Q: The target is a TauD/TfdA-like domain-containing protein from Rhodococcus: MEPRGLGFQVLSGFEIDDRAIGPTPARWNDVDPHRTAEWDVLMLLLAHVVGAPFGWSGQQEGRLVNNIVPSPGHETEQTGASSTVLLEPHTEDAFHPGRCHFLLLGGMRNHDRIGTTISSVREVELEPAEFVELASATVPILPDASYETNPAAGVPTAVPGANALALPTLWVGEDGLCLRYDPAYTPLGTAPERYRRAYARLSDELARHARTISLDAGEVLMIDNDVIVHGRVPFTPRYDGTDRWLKRINVRVPGRHRPPAEDFEDGYGEDVVDPSGVHPIYSVRSASR

The starting minibinder is: ERIIDIEDAREIIRKVVRVMIRDHGFDGGDFDDDDEAKYVPLFRKILEILDDDDSVVEFRLPF

This is the structural model for those sequences.
């Protein structure tokens, strides 16, 4: 595809008054909502232009607009709350069949210009045999640590066999190659050697084509979650109200299809939240069809 | 494609207000019929930015 077909875009031209929005919260829920209301409204308006915004019942109390800030005690986790670890390239909520089609990341504060990484599957080069391996339903993808540490999420922690359906990593969508990729939460240890080699090749290709975007105040990164894997470069948090602060919204596109085999997934019981309420994943999939 | 008439815009604003009340602790009295005037300029700016090639590094909506 042309540059737009690579699966990402940065929007600019929005203004944020750094003093008016208040300090970077110490935790996702320490935000004064009256100080960020205009930006929250802007992000929600943008999300509704793109598609149907939603949240997860087990994430940030089901809120549609999430706060992505470094959190004390979580510095090395593979979640948005981390800091000193490289956040590895991944598909947002790769474990769930209801995962967003578009992810919106809006910059509230980024004085240190900490990089958000992105890489498009449309640029990878794989041998046919490697594609065949990665298109096979070989290993599951497990919920990330944010669900493992949240009792309200039902703790679908790496409990083998409960809901751990083997899934393909690659698949072909209407417009080309798509991926569902989260190496930090993919238990490769039991996978056949051929699969592990193909997975390593995919990881190398994604890394070779990676780009870094600082995502400063007033910029919005829009990514196609079936095409782009994203991550974040390591940084040292200050925890003094000046840290990197993003807002995040998940967006579904009604009528946009994914492999029919995903209809058998239950998403580890995680429900979708939209403006009208809380919905089980099967009702959302039917509407998207 | 990205054509949104006034009734669609009003419905989107109502959904956004519902989320602000539910998720962000706003009082229903904080948002009334006059709030469209408050948020319509933001909505228009979003649409202008989405249509402006100079302010956007190429964007393709899925519709």
């Amino acid at each position: 595809m042309e540059p737009r077909g690579l699966g990402f875009q940065v929007l600019s031209g929005f203004e944020i008054d750094d003093r008016a929005i208040g300090p970077t919260p110490a935790r996702w829920n320490d935000v004064d909502p009256h100080r960020t209301a205009e930006w929250d409204v802007l992000m929600l308006l943008l999300a509704h232009v793109v598609g149907a915004p939603f949240g997860w019942s087990g994430q940030q109390e089901g809120r549609l607009v999430n706060n992505i800030v470094p959190s004390p005690g979580h510095e090395t986790e593979q979640t948005g709350a981390s800091s000193t670890v490289l956040l590895e390239p991944h598909t947002e909520d790769a474990f769930h069949p209801g995962r967003c089609h578009f992810l919106l990341l809006g910059g509230m504060r980024n004085h240190d210009r900490i990089g958000t990484t992105i890489s498009s599957v449309r640029e990878v080069e794989l041998e046919p045999a490697e594609f065949v391996e990665l298109a096979s339903a070989t290993v599951p993808i497990l919920p990330d640590a944010s669900y493992e540490t949240n009792p309200a999420a039902g703790v679908p922690t790496a409990v083998p066999g409960a809901n751990a359906l083997a899934l393909p990593t690659l698949w072909v969508g209407e417009d080309g190659l798509c991926l569902r990729y989260d190496p930090a939460y993919t238990p490769l240890g039991t996978a056949p050697e051929r699969y592990r080699r193909a997975y390593a090749r995919l990881s190398d290709e994604l890394a070779r084509h990676a780009r870094t975007i600082s995502l400063d105040a007033g910029e919005v990164l829009m990514i196609d979650n079936d095409v782009i894997v994203h991550g974040r470069v390591p940084f040292t948090p200050r925890y003094d109200g000046t840290d990197r602060w993003l807002k995040r919204i998940n967006v579904r596109v009604p009528g946009r299809h994914r492999p029919p085999a995903e209809d058998f997934e239950d998403g580890y019981g995680e429900d979708v939240v939209d403006p009208s309420g809380v919905h089980p994943i099967y009702s959302v999939r039917s509407a998207s069809r | 494609e990205r054509i949104i008439d006034i009734e669609d815009a009003r419905e989107i604003i109502r959904k956004v207000v519902r989320v602000m009340i539910r998720d962000h602790g706003f009082d229903g009295g904080d948002f009334d019929d006059d709030d469209e005037a408050k948020y319509v300029p933001l909505f228009r700016k979003i649409l202008e930015i989405l249509d402006d090639d100079d302010s956007v590094v190429e964007f393709r909506l899925p519709f």

A: All structures and binding effects here are computed predictions, so experiments might show otherwise.

Q: The first mutant changes the binder's methionine 20 to phenylalanine, phenylalanine 59 to tyrosine and leucine 61 to serine. Met20 rests on the target's Ala37, Asp40 and Val41, Phe59 on Gln9 and Met222, and Leu61 grazes Val49. True or false: this would boost predicted affinity.

A: False; it goes down. The binder shifts, Phe20 misses the target's Val41, and Tyr59 and Ser61 reach only Gly5. Lost hydrophobic packing may be responsible.

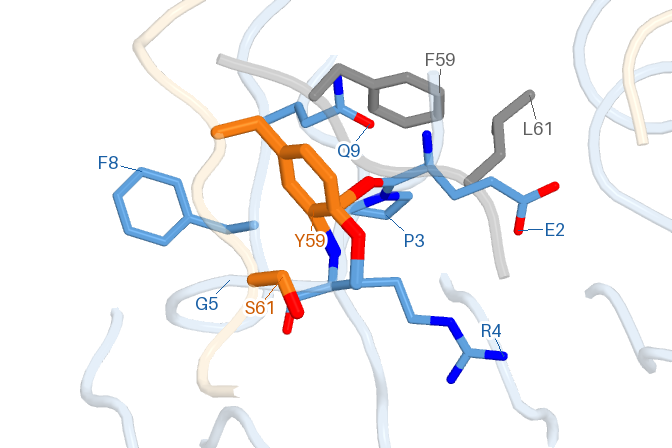
Phenylalanine 59 to tyrosine and leucine 61 to serine, overlaid on the new pose near the target's Arg4, Gly5 and Gln9, with old side chains gray, new ones orange and target residues blue. In every panel, a dashed line is a polar contact in that particular model; the text goes by what most predictions agree on, which may be fewer bonds.

Q: Binder loop residue Glu58 touches the target's Pro3 and forms a salt bridge and backbone hydrogen bond with Arg4. Does glutamate 58 to alanine weaken or strengthen the modelled association?

A: Strengthens it, and this becomes the running best. Ala58 has no lasting contact, while the binder's Ile49 gains the target's Leu11. The contacts hardly explain the gain, though exposed salt bridges often contribute little.

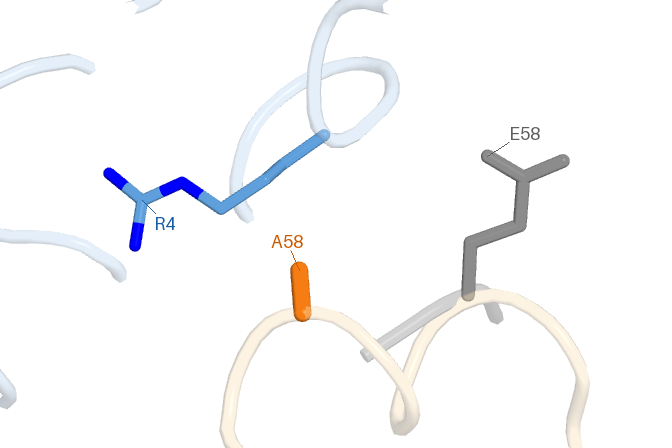
Glutamate 58 to alanine, overlaid on the new pose beside the target's Arg4.

Q: Take histidine 24 to leucine, valine 56 to glutamine and phenylalanine 59 to isoleucine. His24 meets the target's Asp40, Val56 meets Gln9, and Phe59 brushes Gln9. Is this mutant predicted to hold on more tightly?

A: Seemingly not; its grip loosens. Leu24 adds the target's Pro33 and Ile59 nestles among Gly7, Phe8, Phe102 and Met222, but Gln56 loses contact. The binder's Arg22 also loses its hydrogen bonds to the target's Asp274 and Pro275, perhaps outweighing the new packing.

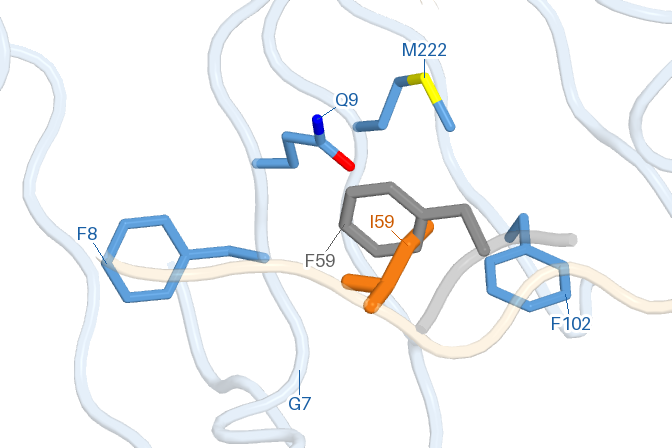
Phenylalanine 59 to isoleucine, overlaid on the new pose among the target's Phe8, Phe102 and Met222.

Q: Val19, in the binder's first helix, sits against the target's Leu44, Leu64 and Pro275. True or false: valine 19 to isoleucine would raise computed affinity.

A: False; it falls. Ile19 keeps those partners, but the pose moves, suggesting little room for another carbon.

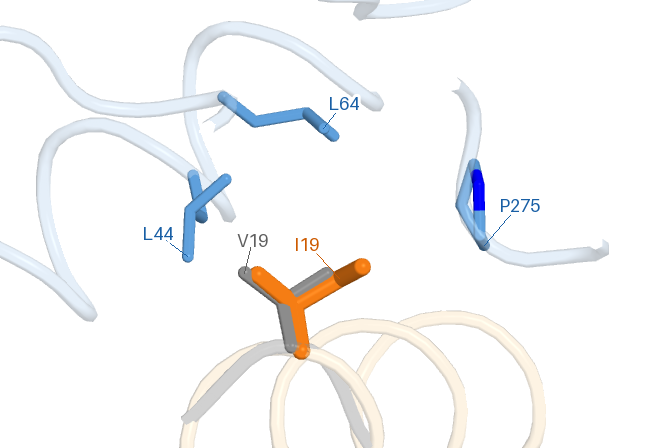
Valine 19 to isoleucine beside the target's Leu44, Leu64 and Pro275.

Q: Consider valine 16 to leucine, phenylalanine 26 to tyrosine and phenylalanine 59 to tyrosine. Val16 contacts the target's Val41, Leu44 and Leu45; Phe26 contacts Pro33, His34 and Ala37; Phe59 skims Gln9. Is the predicted association weaker or stronger?

A: Far weaker, with no reliable placement of the binder. All three mutations add bulk, but this mutant cannot single out a cause.

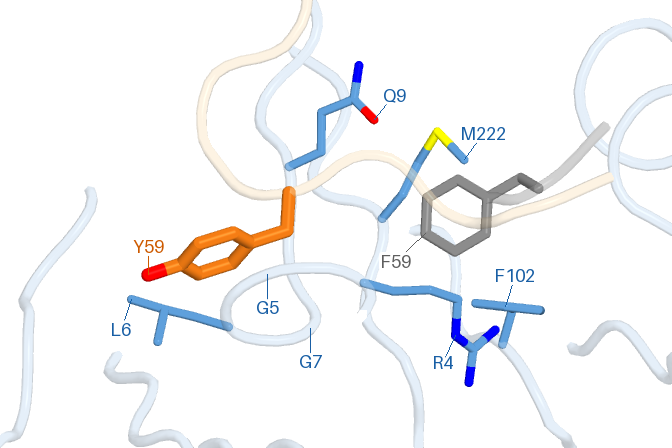
Phenylalanine 59 to tyrosine, laid onto the earlier pose near the target's Gly7, Gln9 and Met222.

Q: What about histidine 24 to phenylalanine, phenylalanine 26 to leucine and leucine 61 to histidine? His24 lies on the target's Asp40, Phe26 on Pro33, His34 and Ala37, and Leu61 grazes Val50. Is the modelled hold tighter?

A: Seemingly not; it loosens greatly. Phe24 adds the target's Pro33 and Arg63, Leu26 loses Ala37, and His61 just reaches Phe102. The binder's Arg22 loses its hydrogen bonds, so reshaping the first helix's end may unseat it.

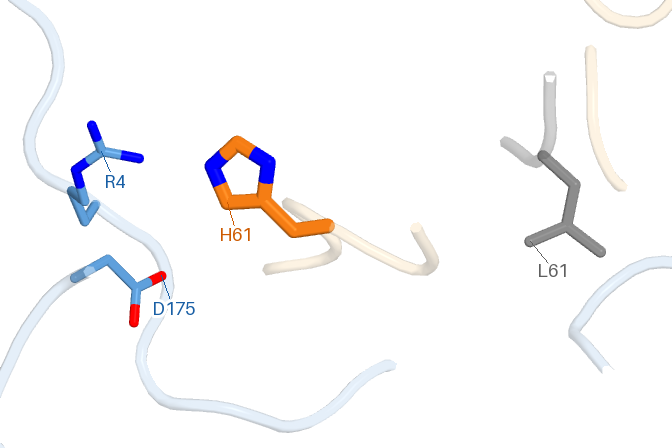
Leucine 61 to histidine, overlaid on the new pose near the target's Arg4 and Asp175.

Q: Lys45, in the binder's second helix, hydrogen-bonds to the target's Gly13 backbone. True or false: lysine 45 to leucine would improve predicted affinity.

A: False; it drops. Leu45 makes no stable contact, the pose shifts, and the binder's Arg22 bonds disappear. Leucine lacks lysine's reach and hydrogen-bond donor, which probably help position the helix.

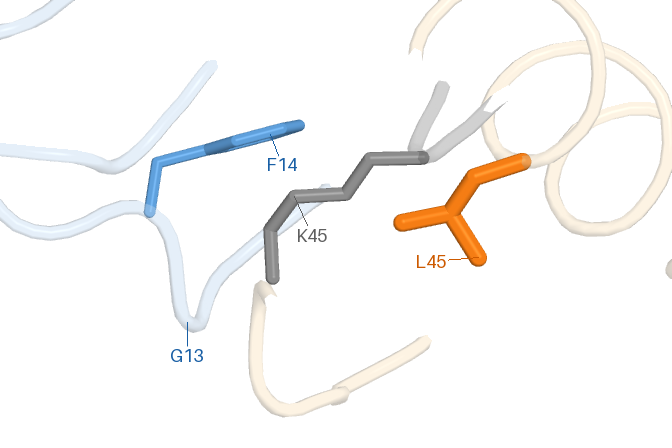
Lysine 45 to leucine near the target's Gly13 and Phe14.

Q: Now methionine 20 to isoleucine, arginine 22 to leucine and leucine 47 to phenylalanine. Met20 covers the target's Ala37, Asp40 and Val41, Arg22 bonds to the Asp274 and Pro275 backbone, and Leu47 touches Val49. Does the computed association weaken or strengthen?

A: It weakens sharply. Ile20 trades the target's Ala37 and Val41 for Leu44, Leu22 loses contact, and Phe47 stays on Val49. Lost hydrogen bonds and altered packing could both contribute.

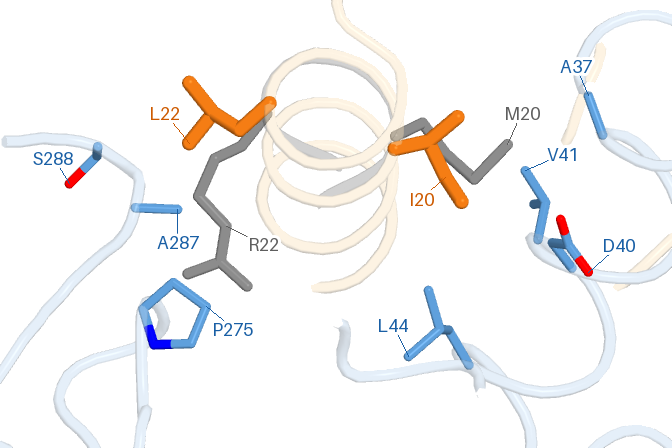
Methionine 20 to isoleucine and arginine 22 to leucine near the target's Asp40, Leu44 and Pro275.

Q: Try arginine 18 to lysine, leucine 42 to phenylalanine and leucine 61 to valine. The old residues lightly touch the target: Arg18 at Pro275, Leu42 at Glu38, Val41 and Leu45, and Leu61 at Val50. Is a tighter hold expected?

A: Apparently not; the grip slackens. Phe42 meets the target's Glu38 and Leu42, while Lys18 and Val61 lose contact. The binder's Val19 and Arg22 let go of the target's Pro275, a plausible cost.

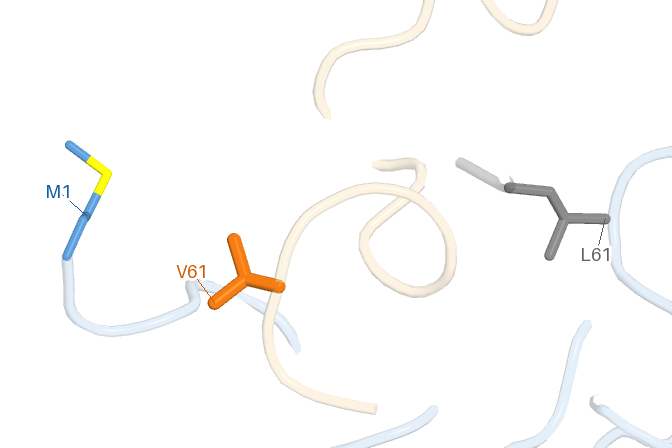
Leucine 61 to valine, overlaid on the new pose near the target's Met1.

Q: The binder's His24 leans on the target's Asp40. True or false: histidine 24 to glutamine alone would boost modelled affinity.

A: False; it declines. Gln24 only brushes the target's Pro33, Asp40 and Val65, and the binder's Arg22 swaps its backbone bonds for a salt bridge with Asp271. Histidine's compact polar ring may fit beside Asp40 better.

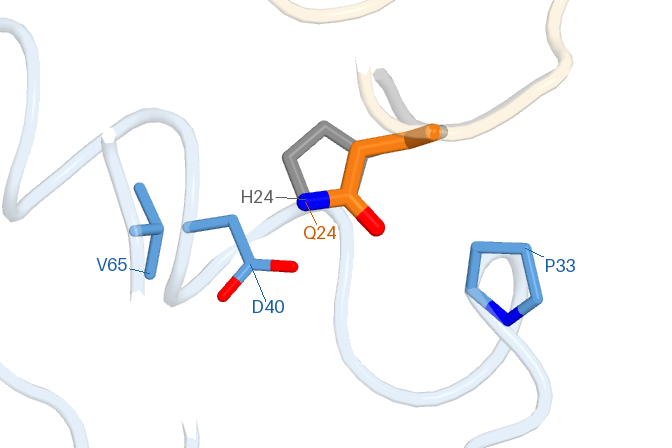
Histidine 24 to glutamine near the target's Pro33, Asp40 and Val65.

Q: With the binder's Arg22 bonded to the target's Asp274 and Pro275 backbone, does arginine 22 to tyrosine weaken or strengthen the predicted association?

A: Weakens it. Tyr22 lies against the target's Gly62, Leu64, Val273 and Pro275, and the binder shifts. Ring packing seems a poor substitute for arginine's hydrogen bonds.

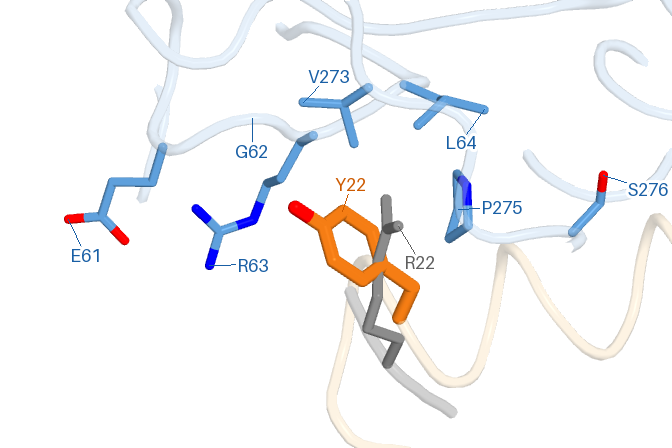
Arginine 22 to tyrosine among the target's Gly62, Leu64, Val273 and Pro275.

Q: The binder's Val16 faces the target's Val41, Leu44 and Leu45. Does valine 16 to leucine, by itself, tighten the computed hold?

A: Seemingly not; it loosens drastically, leaving no dependable pose. Leucine is probably too long for this spot, which could also account for the earlier triple mutant containing it.

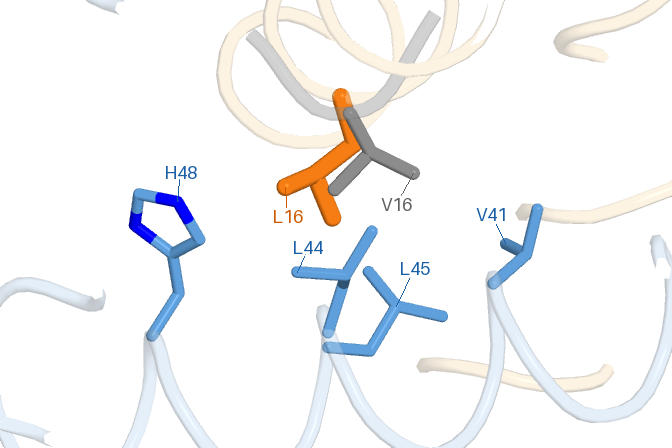
Valine 16 to leucine beside the target's Val41, Leu44 and Leu45.

Q: Take isoleucine 49 to alanine, aspartate 53 to alanine and alanine 58 to glycine. Ile49 touches the target's Leu11 and Phe14; the others have no steady partner. True or false: predicted affinity would rise.

A: True, it goes up, making this the running best. Ala49 keeps the target's Phe14, Ala53 meets Gln9, and Gly58 forms backbone-to-backbone hydrogen bonds with Leu6 and Gly7. Smaller residues may let the binder settle closer, though their separate effects are unknown.

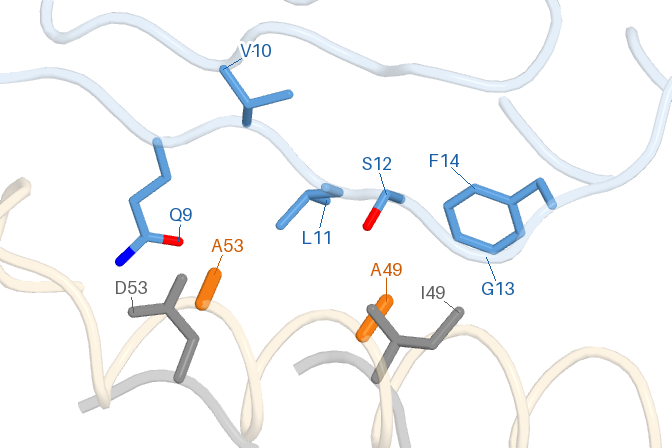
Isoleucine 49 to alanine and aspartate 53 to alanine near the target's Gln9, Leu11 and Phe14.

Q: Ala49 sits in the binder's second helix, against the target's Phe14. Does alanine 49 to proline weaken or strengthen the modelled association?

A: Weakens it greatly. Pro49 loses contact, and the binder's Lys15, Arg18 and Val19 leave the target's Pro275. Proline lacks a backbone hydrogen-bond donor and likely distorts the helix.

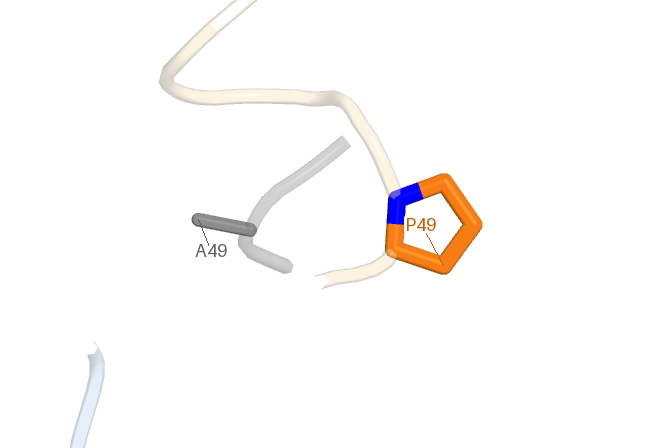
Alanine 49 to proline, overlaid on the new pose, with no target residue close enough to draw.

Q: Tyr39, in the same helix, grazes the target's Val41 and Leu45. Is tyrosine 39 to phenylalanine predicted to hold more tightly?

A: Seemingly not; the grip stays similar, so the running best keeps tyrosine. Phe39 contacts both residues more fully, but the hydroxyl appears to matter little.

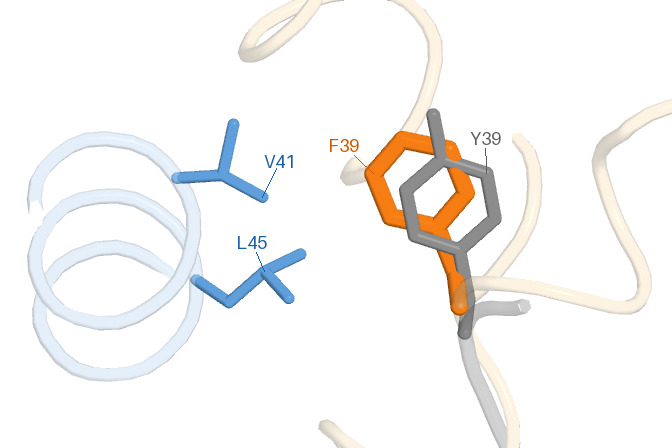
Tyrosine 39 to phenylalanine beside the target's Val41 and Leu45.

Q: Consider isoleucine 3 to serine, isoleucine 4 to valine and leucine 42 to isoleucine. Ile3 has no regular partner, Ile4 skims the target's Val49, and Leu42 touches Leu45. True or false: computed affinity would increase.

A: False; it stays about level, and the mutant is not kept. Ser3 remains free, Val4 meets the target's Val49, and Ile42 adds Leu42, which the binder's Ile46 loses. These small gains and losses may cancel.

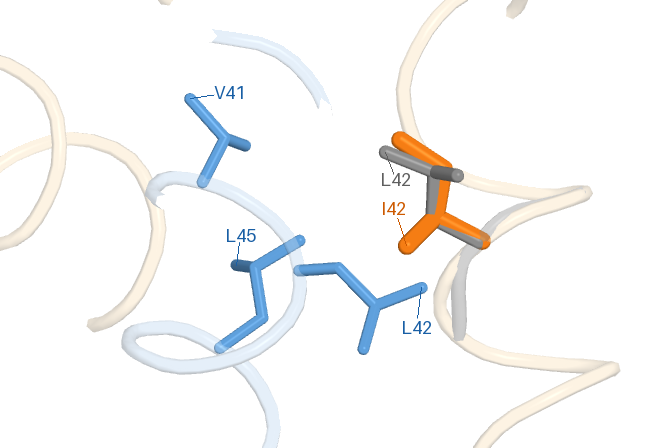
Leucine 42 to isoleucine near the target's Val41, Leu42 and Leu45.

Q: Which design is best overall?

A: The one with Ala49, Ala53 and Gly58, predicted to bind far better than the start: ERIIDIEDAREIIRKVVRVMIRDHGFDGGDFDDDDEAKYVPLFRKILEALDDADSVVGFRLPF

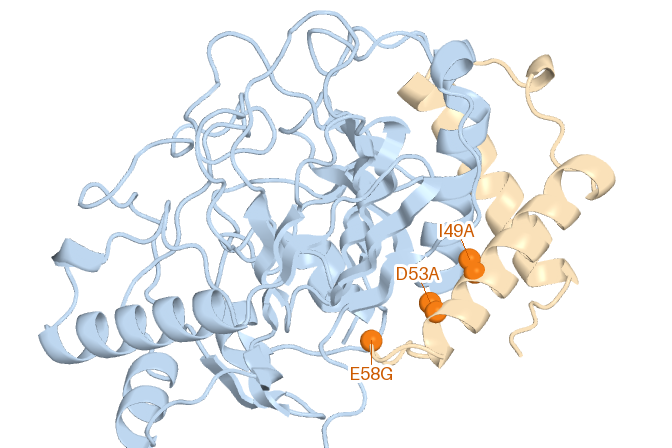
The final complex, target pale blue and binder pale orange, with side chains that differ from the start as orange spheres.

Q: What does this target want from a binder?

A: The predictions favor snug hydrophobic packing along the target's helix from Ala37 to Val50, supplied by the binder's Val16, Val19, Met20, Phe26, Phe43, Ile46 and Leu50. Polar groups flank it: Arg22 bonds to the target's Asp274 and Pro275 backbone, Asp23 bonds to Leu64, and His24 and Lys45 fare better than the replacements tried. Small residues at binder positions 49, 53 and 58 are favored together, with Gly58 pairing against the target's backbone and Phe59 lying among Phe8, Phe102 and Met222. The predictions argue against extra bulk at 16 or 19, proline at 49, and trading the hydrogen-bonding side chains at 22 or 45 for hydrophobic ones.